Client: The target is a rhodanese domain-containing protein from Pleosporomycetidae, and the sequence I have may be one domain of it. The binder is a 63-residue miniprotein.

Target sequence: MPQEPPPPTRTAPLFSPSHLLRMYAGIGDVLEAGMLLVDVRRNDYEGGTLRGSLNLPAQSFYMNRKTLYRLCKGDGVNVITRVIFYCGSSTGRGPRCAGWFADYVAEVGSSEDIPENMLEPQVFTLEDGIKGWVKGGKDYQYFMDGFDSEYWTKLFSEQEPKTGEKREAGDHGPAEAAQAESPTKRRREGGGI
Starting design: MFREQLEEARRAVEEGRGSFTLNLRETSDGKPIDITFPRKTSDKRSARKLLRRLANLVPYFEE

Backbone model:
């Protein structure tokens, strides 16, 4: 009978969107640098995904940790050494899957007497998820596959109206204010009109 | 079959066609994993490498 998996014991560190952007810009496809992105969305797997991502839905990920590990090791050539998980906002599903995978990697490493600082793959969660990536503007969106601007525009408009209250100022939260562009604008925080 | 899906995926990559889903049959609860490749990727080398890695899983799914 299926059981709810135990919570992860590890927390994967965050991988910043700007760092990932610089890697895409320098290399073109981060998989060639041994980095694999894992998109864990299921019902919300729409609007495109980051270039080179695999989609492994979070609801079944725990039982498939070994499969992902085997995929990372492959046949020993061009081994995947870094895995970055993400979901919509990287506040629930993404961190949970990353923690589960990090736990698994450590379990295998312990059984093989591999020191903690030599464990591979290293496991991360993409800060702010794919929503944060899209809100970064055209420079970030350029490195997405299947990008659908209409989907994101509709999604963000549906998530913004709450009380009907109008906010006059650009009252953004304390989240990192990335220099982001929608098609012709250069400032994401300035778009809060 | 996973092998047949993998061959179709390989062909789609070489022809530059859109995304497709590979279903992996692995877990104690029997649920497949959906793997989706990017639509119209310009980096066929990375796509080929990933497909080759997925092909290494065939013996584990067809035992």
């Amino acid at each position: 009978m299926p059981q709810e998996p135990p919570p992860p014991t590890r927390t994967a560190p965050l991988f910043s969107p700007s760092h990932l952007l610089r890697m895409y810009a320098g290399i073109g496809d981060v998989l060639e640098a041994g980095m694999l992105l894992v998109d864990v969305r299921r019902n919300d797997y729409e609007g495109g995904t980051l270039r080179g991502s695999l989609n492994l839905p979070a609801q079944s990920f725990y039982m498939n940790r070994k499969t992902l590990y085997r995929l990372c090791k492959g046949d020993g050539v061009n081994v995947i050494t870094r895995v970055i998980f993400y979901c919509g906002s990287s506040t629930g599903r993404g961190p949970r899957c990353a923690g589960w995978f990090a736990d698994y990697v450590a379990e295998v490493g312990s059984s093989e007497d591999i020191p903690e600082n030599m464990l591979e793959p290293q496991v991360f969660t993409l800060e702010d998820g794919i929503k944060g990536w899209v809100k970064g503007g055209k420079d970030y969106q350029y490195f997405m596959d299947g990008f659908d601007s209409e989907y994101w525009t509709k999604l963000f408009s549906e998530q913004e109206p709450k009380t009907g209250e109008k906010r006059e100022a650009g009252d953004h939260g304390p989240a990192e204010a990335a220099q982001a562009e929608s098609p012709t604008k250069r400032r994401r925080e300035g778009g809060g009109i | 079959m996973f092998r047949e899906q993998l061959e179709e995926a390989r062909r789609a990559v070489e022809e530059g066609r859109g995304s497709f889903t590979l279903n992996l049959r692995e877990t104690s609860d029997g649920k497949p994993i959906d793997i989706t490749f990017p639509r119209k990727t310009s980096d066929k080398r990375s796509a080929r490498k990933l497909l080759r890695r997925l092909a290494n899983l065939v013996p584990y799914f067809e035992e």

How does the starting design sit?

Consultant: First, a caution: the structures are computed, and so is every binding effect we discuss; nothing here is measured. In the model, the binder uses its second strand and second helix. On the strand, I33 and I35 lie against the target's L54, L56 and N64, and T36 meets Y45. On the helix, R45 forms a salt bridge with E32, S46 hydrogen-bonds to D29, L50 sits on L31 and L54, and R53, L54 and Y60 cover L71, I80 and R70. P38, in the loop between, touches D145.

Client: Trial 1 is E26S + I33L + R53L. E26 grazes the target's M63 and N64, I33 sits on L56 and N64, and R53 lies along L71 and I80 while hydrogen-bonding to the backbone of C72 and N78. What happens?

Consultant: The modelled interface improves, so all three replacements enter the working design. L33 keeps its neighbours. L53 gives up the hydrogen bonds but stays against L71 and I80, where an oily side chain plausibly suits oily partners. The three arrive together, so none can take the credit alone.

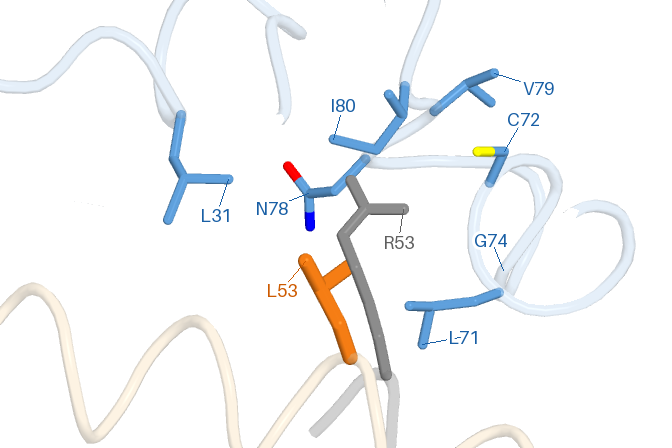
R53L beside target residues L31, L71, C72, N78 and I80, with the old side chain gray, the new one orange and the target blue. Only one of the repeated predictions is pictured each time, with dashes for its possible hydrogen bonds; only those that persist from model to model count as bonds in the text.

Client: Trial 2 is K40Y + L50F. K40, in the loop, grazes G146; L50, on the helix, rests on L31.

Consultant: The pair is predicted to be harmful, and the working design stays as it is. F50 reaches more of the target, adding L36 and L54, but the binder's T36 loses its contacts with Y45 and N55. The larger ring may crowd its surroundings. Y40 finds no steady partner.

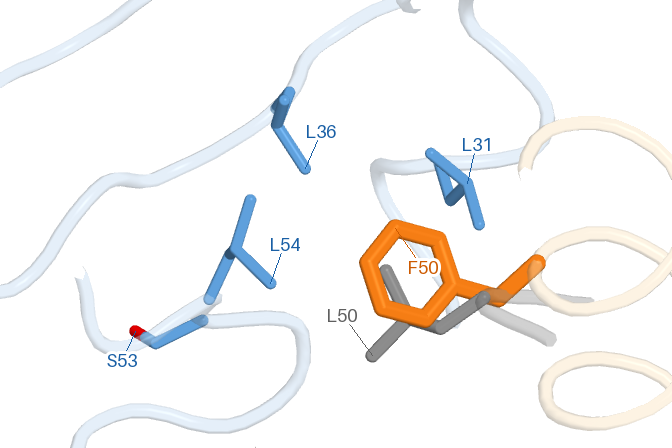
L50F beside target residues L31, L36, S53 and L54.

Client: Trial 3 is L33M + D34E + L54A. L33 covers L56 and N64, D34 sits on P57, and the binder's L54 sits on L71.

Consultant: This set is predicted to be tolerated, with essentially no change, so it is not carried forward. M33 swaps L56 for T67, E34 only skims L56 and N64, and A54 has little left to offer L71. N56 gains a contact with D75 while F61 loses T67, so gains and losses may roughly cancel.

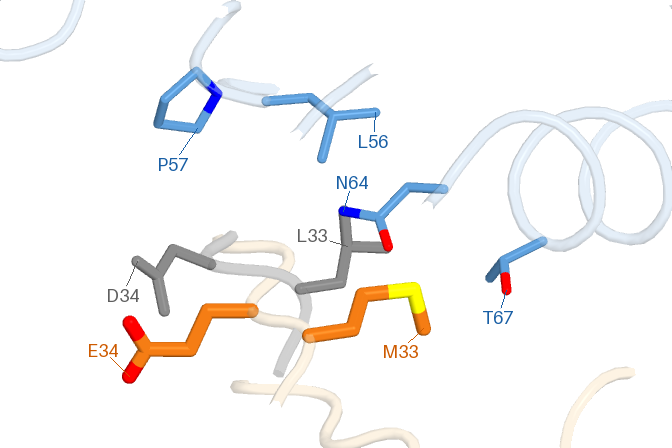
L33M and D34E beside target residues L56, P57, N64 and T67.

Client: Trial 4 is L54M + L57I. Both leucines are on the helix: L54 against L71, and L57 against T67, R70 and L71.

Consultant: It is predicted to bind more weakly, and the working design is kept. M54 holds on to L71, but I57 loses T67, and T36 loses Y45 over on the strand. Those losses may contribute, though the contacts don't separate the two replacements.

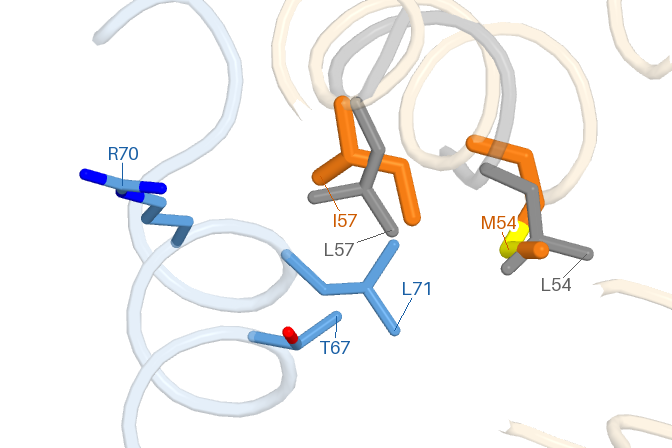
L54M and L57I beside target residues T67, R70 and L71.

Client: Trial 5 is S28E + K31N. S28, in a loop, just reaches M63, and K31, at the start of the strand, lies against M63.

Consultant: The modelled interface improves by a wide margin, and both replacements join the working design. E28 forms salt bridges with K66 and R70: a negative side chain meeting two positive ones, which is the likeliest reason. N31 stays on M63 and its side chain hydrogen-bonds to that residue's backbone. Elsewhere, D43 now pairs with R51.

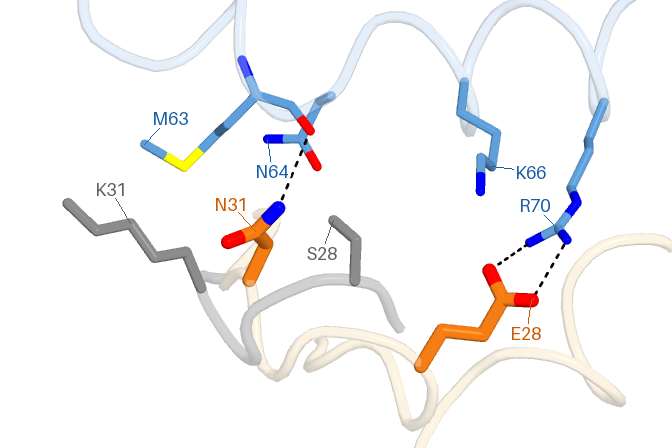
S28E and K31N beside target residues M63, N64, K66 and R70.

Client: Trial 6 is T36S + F37Y. T36 rests on Y45 and its backbone hydrogen-bonds there; F37 only grazes Y45.

Consultant: The pair is predicted to be damaging, so neither is kept. Y37 gains a hydrogen bond to D145, but S36 has only slight contact with Y45 and N55, and the backbone bond to Y45 is gone. That loss may outweigh the gain.

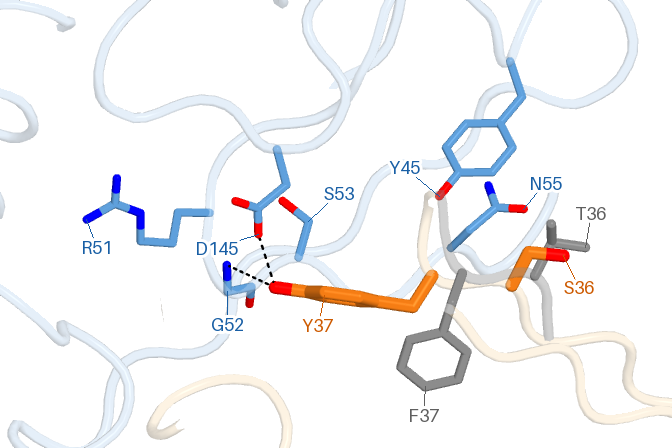
T36S and F37Y beside target residues Y45, R51, N55 and D145.

Client: Trial 7 is T36S again, now with K40P + S46R. T36 makes the same contacts as before, K40 shares a backbone hydrogen bond with G146, and S46 lightly touches D29, L31, R51 and G52.

Consultant: It is predicted to bind far more weakly, and the working design stands. S36 does settle against Y45 and N55 this time, but P40 has no steady contact. R46 lies near the target's R51, and D43 loses its salt bridge to that same residue. Two positive charges side by side probably repel.

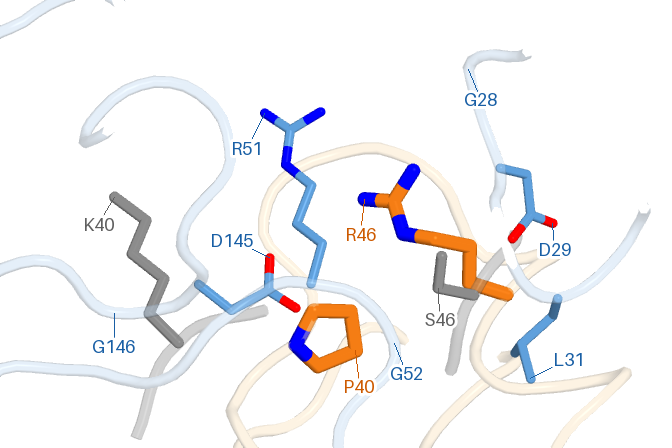
K40P and S46R beside target residues D29, R51, D145 and G146.

Client: Trial 8 is D34Q + F37L + L54E. D34 skims N55 and P57, F37 skims Y45, and the binder's L54 sits on the target's own L54 and on L71.

Consultant: Predicted to be strongly harmful; nothing is carried forward. E54 hardly meets its two leucine partners, a poor setting for a charged side chain, which may be part of the cause. L37 reaches nothing steadily, Q34 changes little, and T36 loses its backbone bond to Y45.

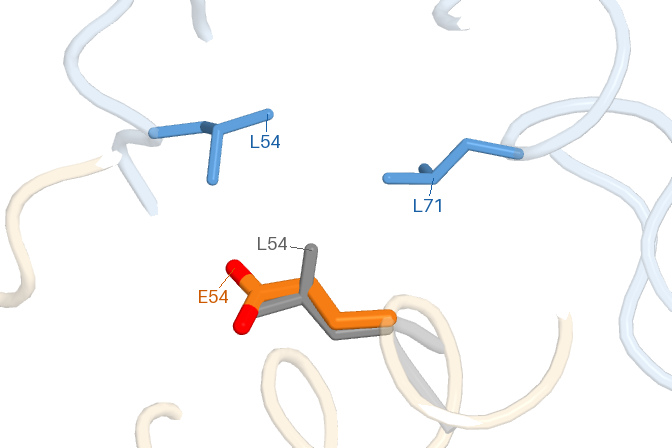
L54E beside target residues L54 and L71.

Client: Trial 9 is S26D + S46R. S26 has no steady contact, and S46 has the light ones already described.

Consultant: The modelled interface deteriorates badly, and the working design is unchanged. R46 gains a salt bridge with D145 but again sits by R51. The whole binder shifts, and E28 loses both salt bridges while N31 loses its bond to M63. Losing that charge pairing is a plausible cause; D26 itself touches nothing steadily.

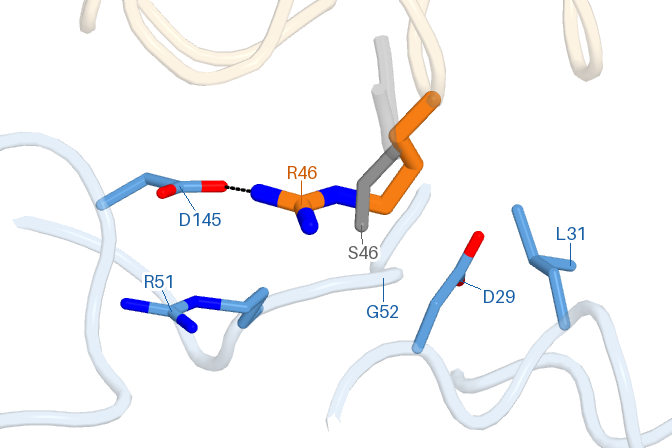
S46R beside target residues D29, L31, R51, G52 and D145.

Client: Trial 10 is N31H + L53I. N31 sits on M63 and hydrogen-bonds to its backbone; L53 covers L71 and I80.

Consultant: It is predicted to be harmful, and both are dropped. I53 keeps its partners and adds L31, so its contacts look no poorer. H31 still touches M63 but without the hydrogen bond, and K49 loses a salt bridge with the target's D29. Those lost polar contacts may explain the result.

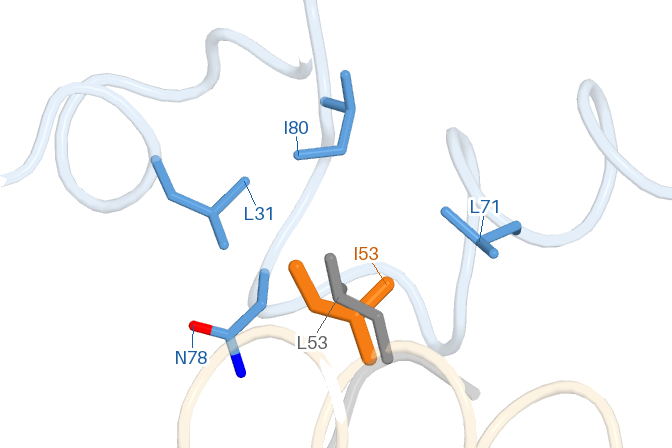
L53I beside target residues L31, L71, N78 and I80.

Client: Trial 11 is P38T + F61L. P38 touches T49 and D145, and F61, near the binder's end, lies on T67.

Consultant: Predicted to be severely damaging, so the working design remains. T38 keeps D145 but loses T49, and L61 no longer reaches T67, perhaps because it is smaller than phenylalanine. N31's bond to M63 and K49's salt bridge with D29 disappear too, so the blame can't be assigned to one replacement.

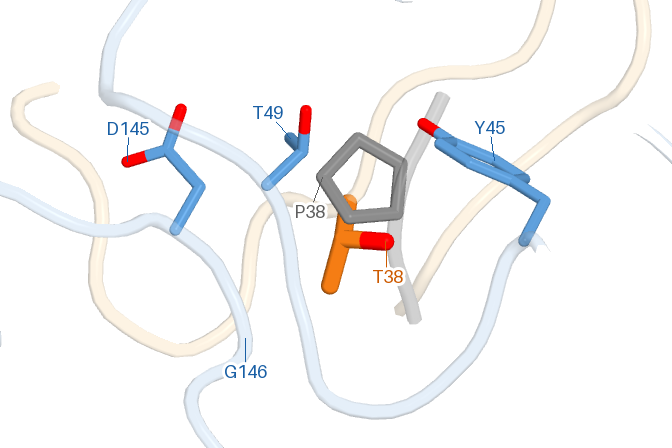
P38T beside target residues Y45, T49, D145 and G146.

Client: Trial 12 is N31F + L50Y + Y60W. N31 holds M63 as before, L50 rests on L31 and G52, and Y60 on R70.

Consultant: It is predicted to bind far more weakly, and nothing is kept. The model is too uncertain of how this version docks for any new contacts to be read. Phenylalanine cannot replace asparagine's side-chain hydrogen bond, which may matter, but the contacts can't settle it.

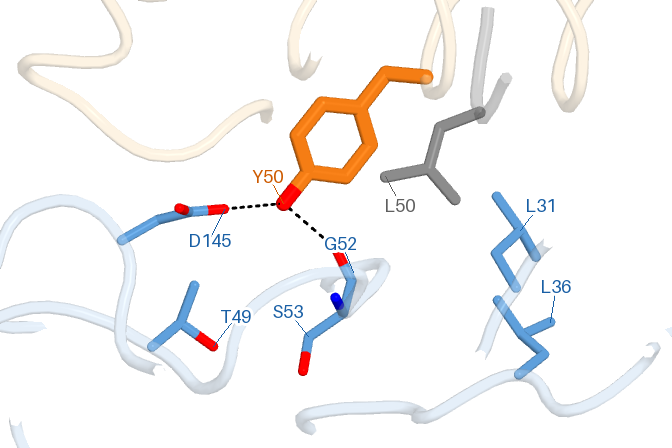
L50Y beside target residues L31, L36, G52 and S53.

Client: Trial 13 is T36H + F37D + Y60R. T36 holds Y45, F37 grazes it, and Y60 lies on R70.

Consultant: Another large predicted loss, and the working design stays put. Again the docking is too uncertain to describe contacts. R60 would bring a positive charge towards the positive R70, a possible contributor, but the three can't be told apart.

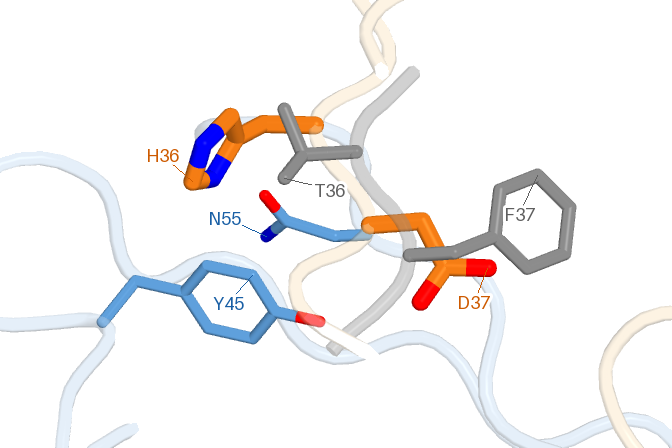
T36H and F37D beside target residues Y45 and N55.

Client: Trial 14 is R52S + F61T. R52 has no steady contact with the target, while F61 lies on T67.

Consultant: The modelled interface deteriorates, so the pair is set aside. T61 loses T67, probably for want of size, and S52 touches nothing steadily. K49 also trades its salt bridges with the target's D29 and E32 for a hydrogen bond to N78.

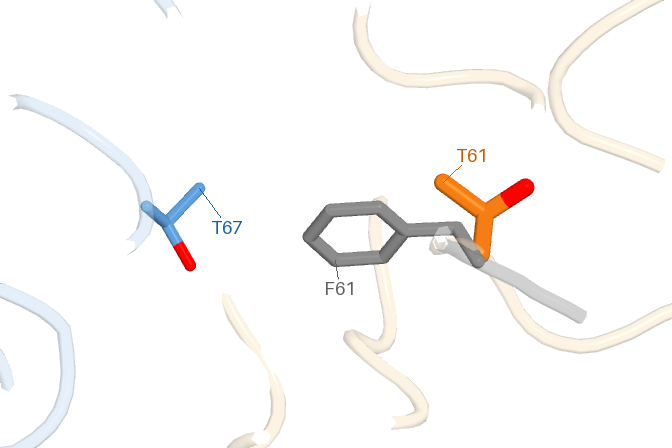
F61T beside target residue T67.

Client: Trial 15 is P38L + K40P. P38 touches T49 and D145, and K40 shares a backbone hydrogen bond with G146.

Consultant: The pair is predicted to be advantageous, and both replacements enter the working design. L38 rests on Y45, G48 and T49, and its larger oily side chain may suit the ring of Y45. P40 only skims D145, but R39 takes over the backbone bond with G146. S46 gains a hydrogen bond to the target's D29, while K49 loses its salt bridge there.

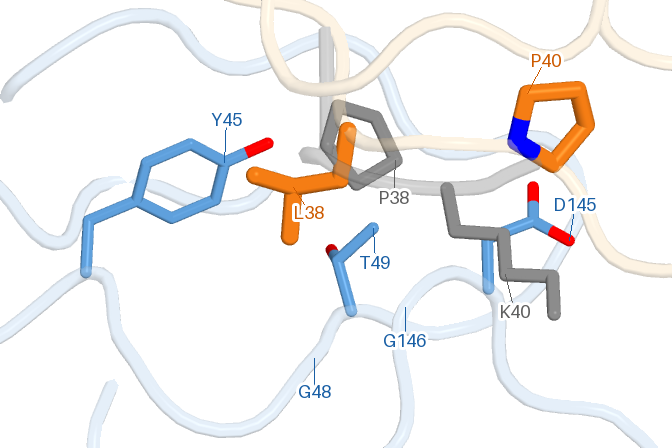
P38L and K40P beside target residues Y45, G48, T49, D145 and G146.

Client: Trial 16 is S26D + F37Y. Neither S26 nor F37 has a steady contact in the working design.

Consultant: Predicted to be very harmful; the working design holds. D26 still finds no partner, and Y37 only brushes S53 and D145. Meanwhile T36 loses its backbone bond to Y45, R39 its bond to G146, and D43 its salt bridge with R51. These losses fit the result, but what triggers them is unclear.

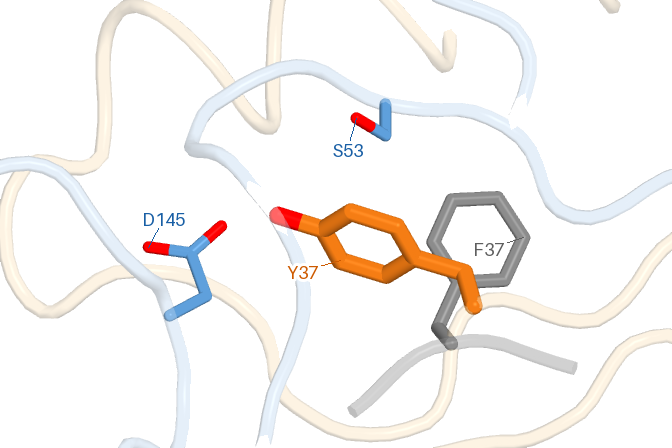
F37Y beside target residues S53 and D145.

Client: Trial 17 is S26D + L33I + D34E. S26 touches nothing steadily, L33 sits on N64, and D34 skims N55 and P57.

Consultant: It is predicted to bind far more weakly, so none is kept. D26 does form salt bridges with K66 and R70, and I33 adds T67, while E34 makes only light contacts. But T36 leaves Y45 for N55, and R39 loses G146. The new charge pairs, on residues E28 already engages, apparently don't make up for that.

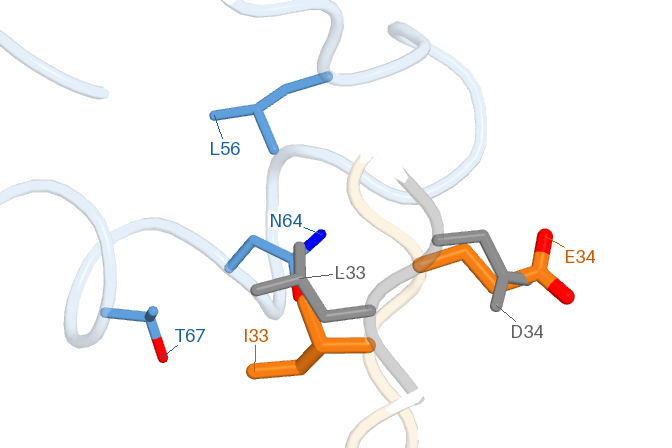
L33I and D34E beside target residues L56, N64 and T67.

Client: Trial 18 is L38Y + K49G. L38 rests on Y45, G48 and T49; K49 lies on L31 and forms a salt bridge with E32.

Consultant: The modelled interface deteriorates sharply, and the working design is unchanged. Y38 keeps its neighbours and adds D145 and G146. G49, with no side chain, cannot make the salt bridge, which is a likely part of the loss. T36 and R39 also lose their backbone bonds to Y45 and G146.

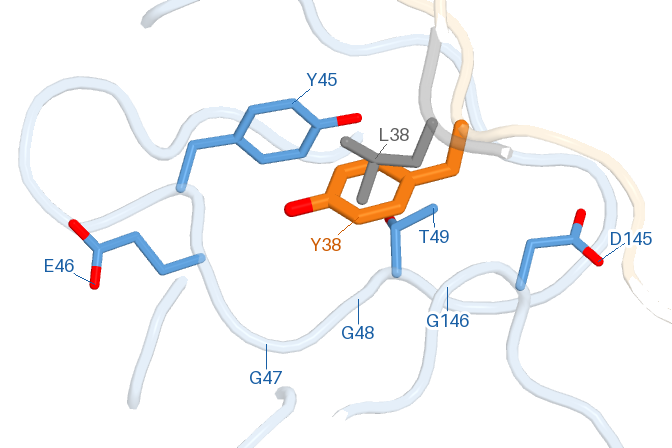
L38Y beside target residues Y45, G48, T49, D145 and G146.

Client: Which design comes out best overall?

Consultant: The one from trial 15, predicted to bind far more tightly than the start. It carries E26S, S28E, K31N, I33L, P38L, K40P and R53L.

Final design: MFREQLEEARRAVEEGRGSFTLNLRSTEDGNPLDITFLRPTSDKRSARKLLRLLANLVPYFEE

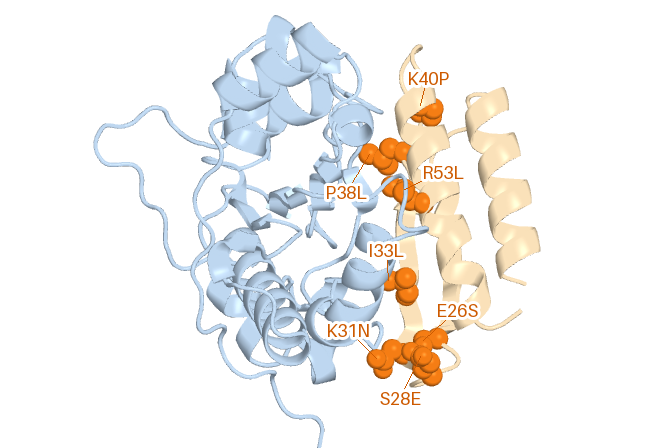
The whole final complex, target pale blue and binder pale orange, with the side chains that differ from the start as orange spheres.

Client: So what does this target want from a binder?

Consultant: The predictions favor an acid at 28, facing the target's K66 and R70, and asparagine at 31, bonding to the backbone of M63; histidine and phenylalanine at 31 both appear in weaker versions. On the strand, they favor keeping T36 against Y45, since serine and histidine appear only in losing trials. Position 33 accepts leucine, and methionine in a neutral trial. In the loop, leucine at 38 looks best, though it arrives with K40P, and that proline also features in a large loss.

On the helix, oily side chains suit 50, 53, 54 and 57, around L31, L71 and I80. Leucine is the safest choice: bulkier rings at 50 and a charge at 54 accompany losses. K49 suits E32, D43 pairs with R51, and F61 covers T67 better than leucine or threonine.

What to avoid is arginine at 46, beside R51, and, more tentatively, aspartate at 26, which fares badly in every trial but never appears alone. Most replacements come in groups, so these are leanings to test, not rules.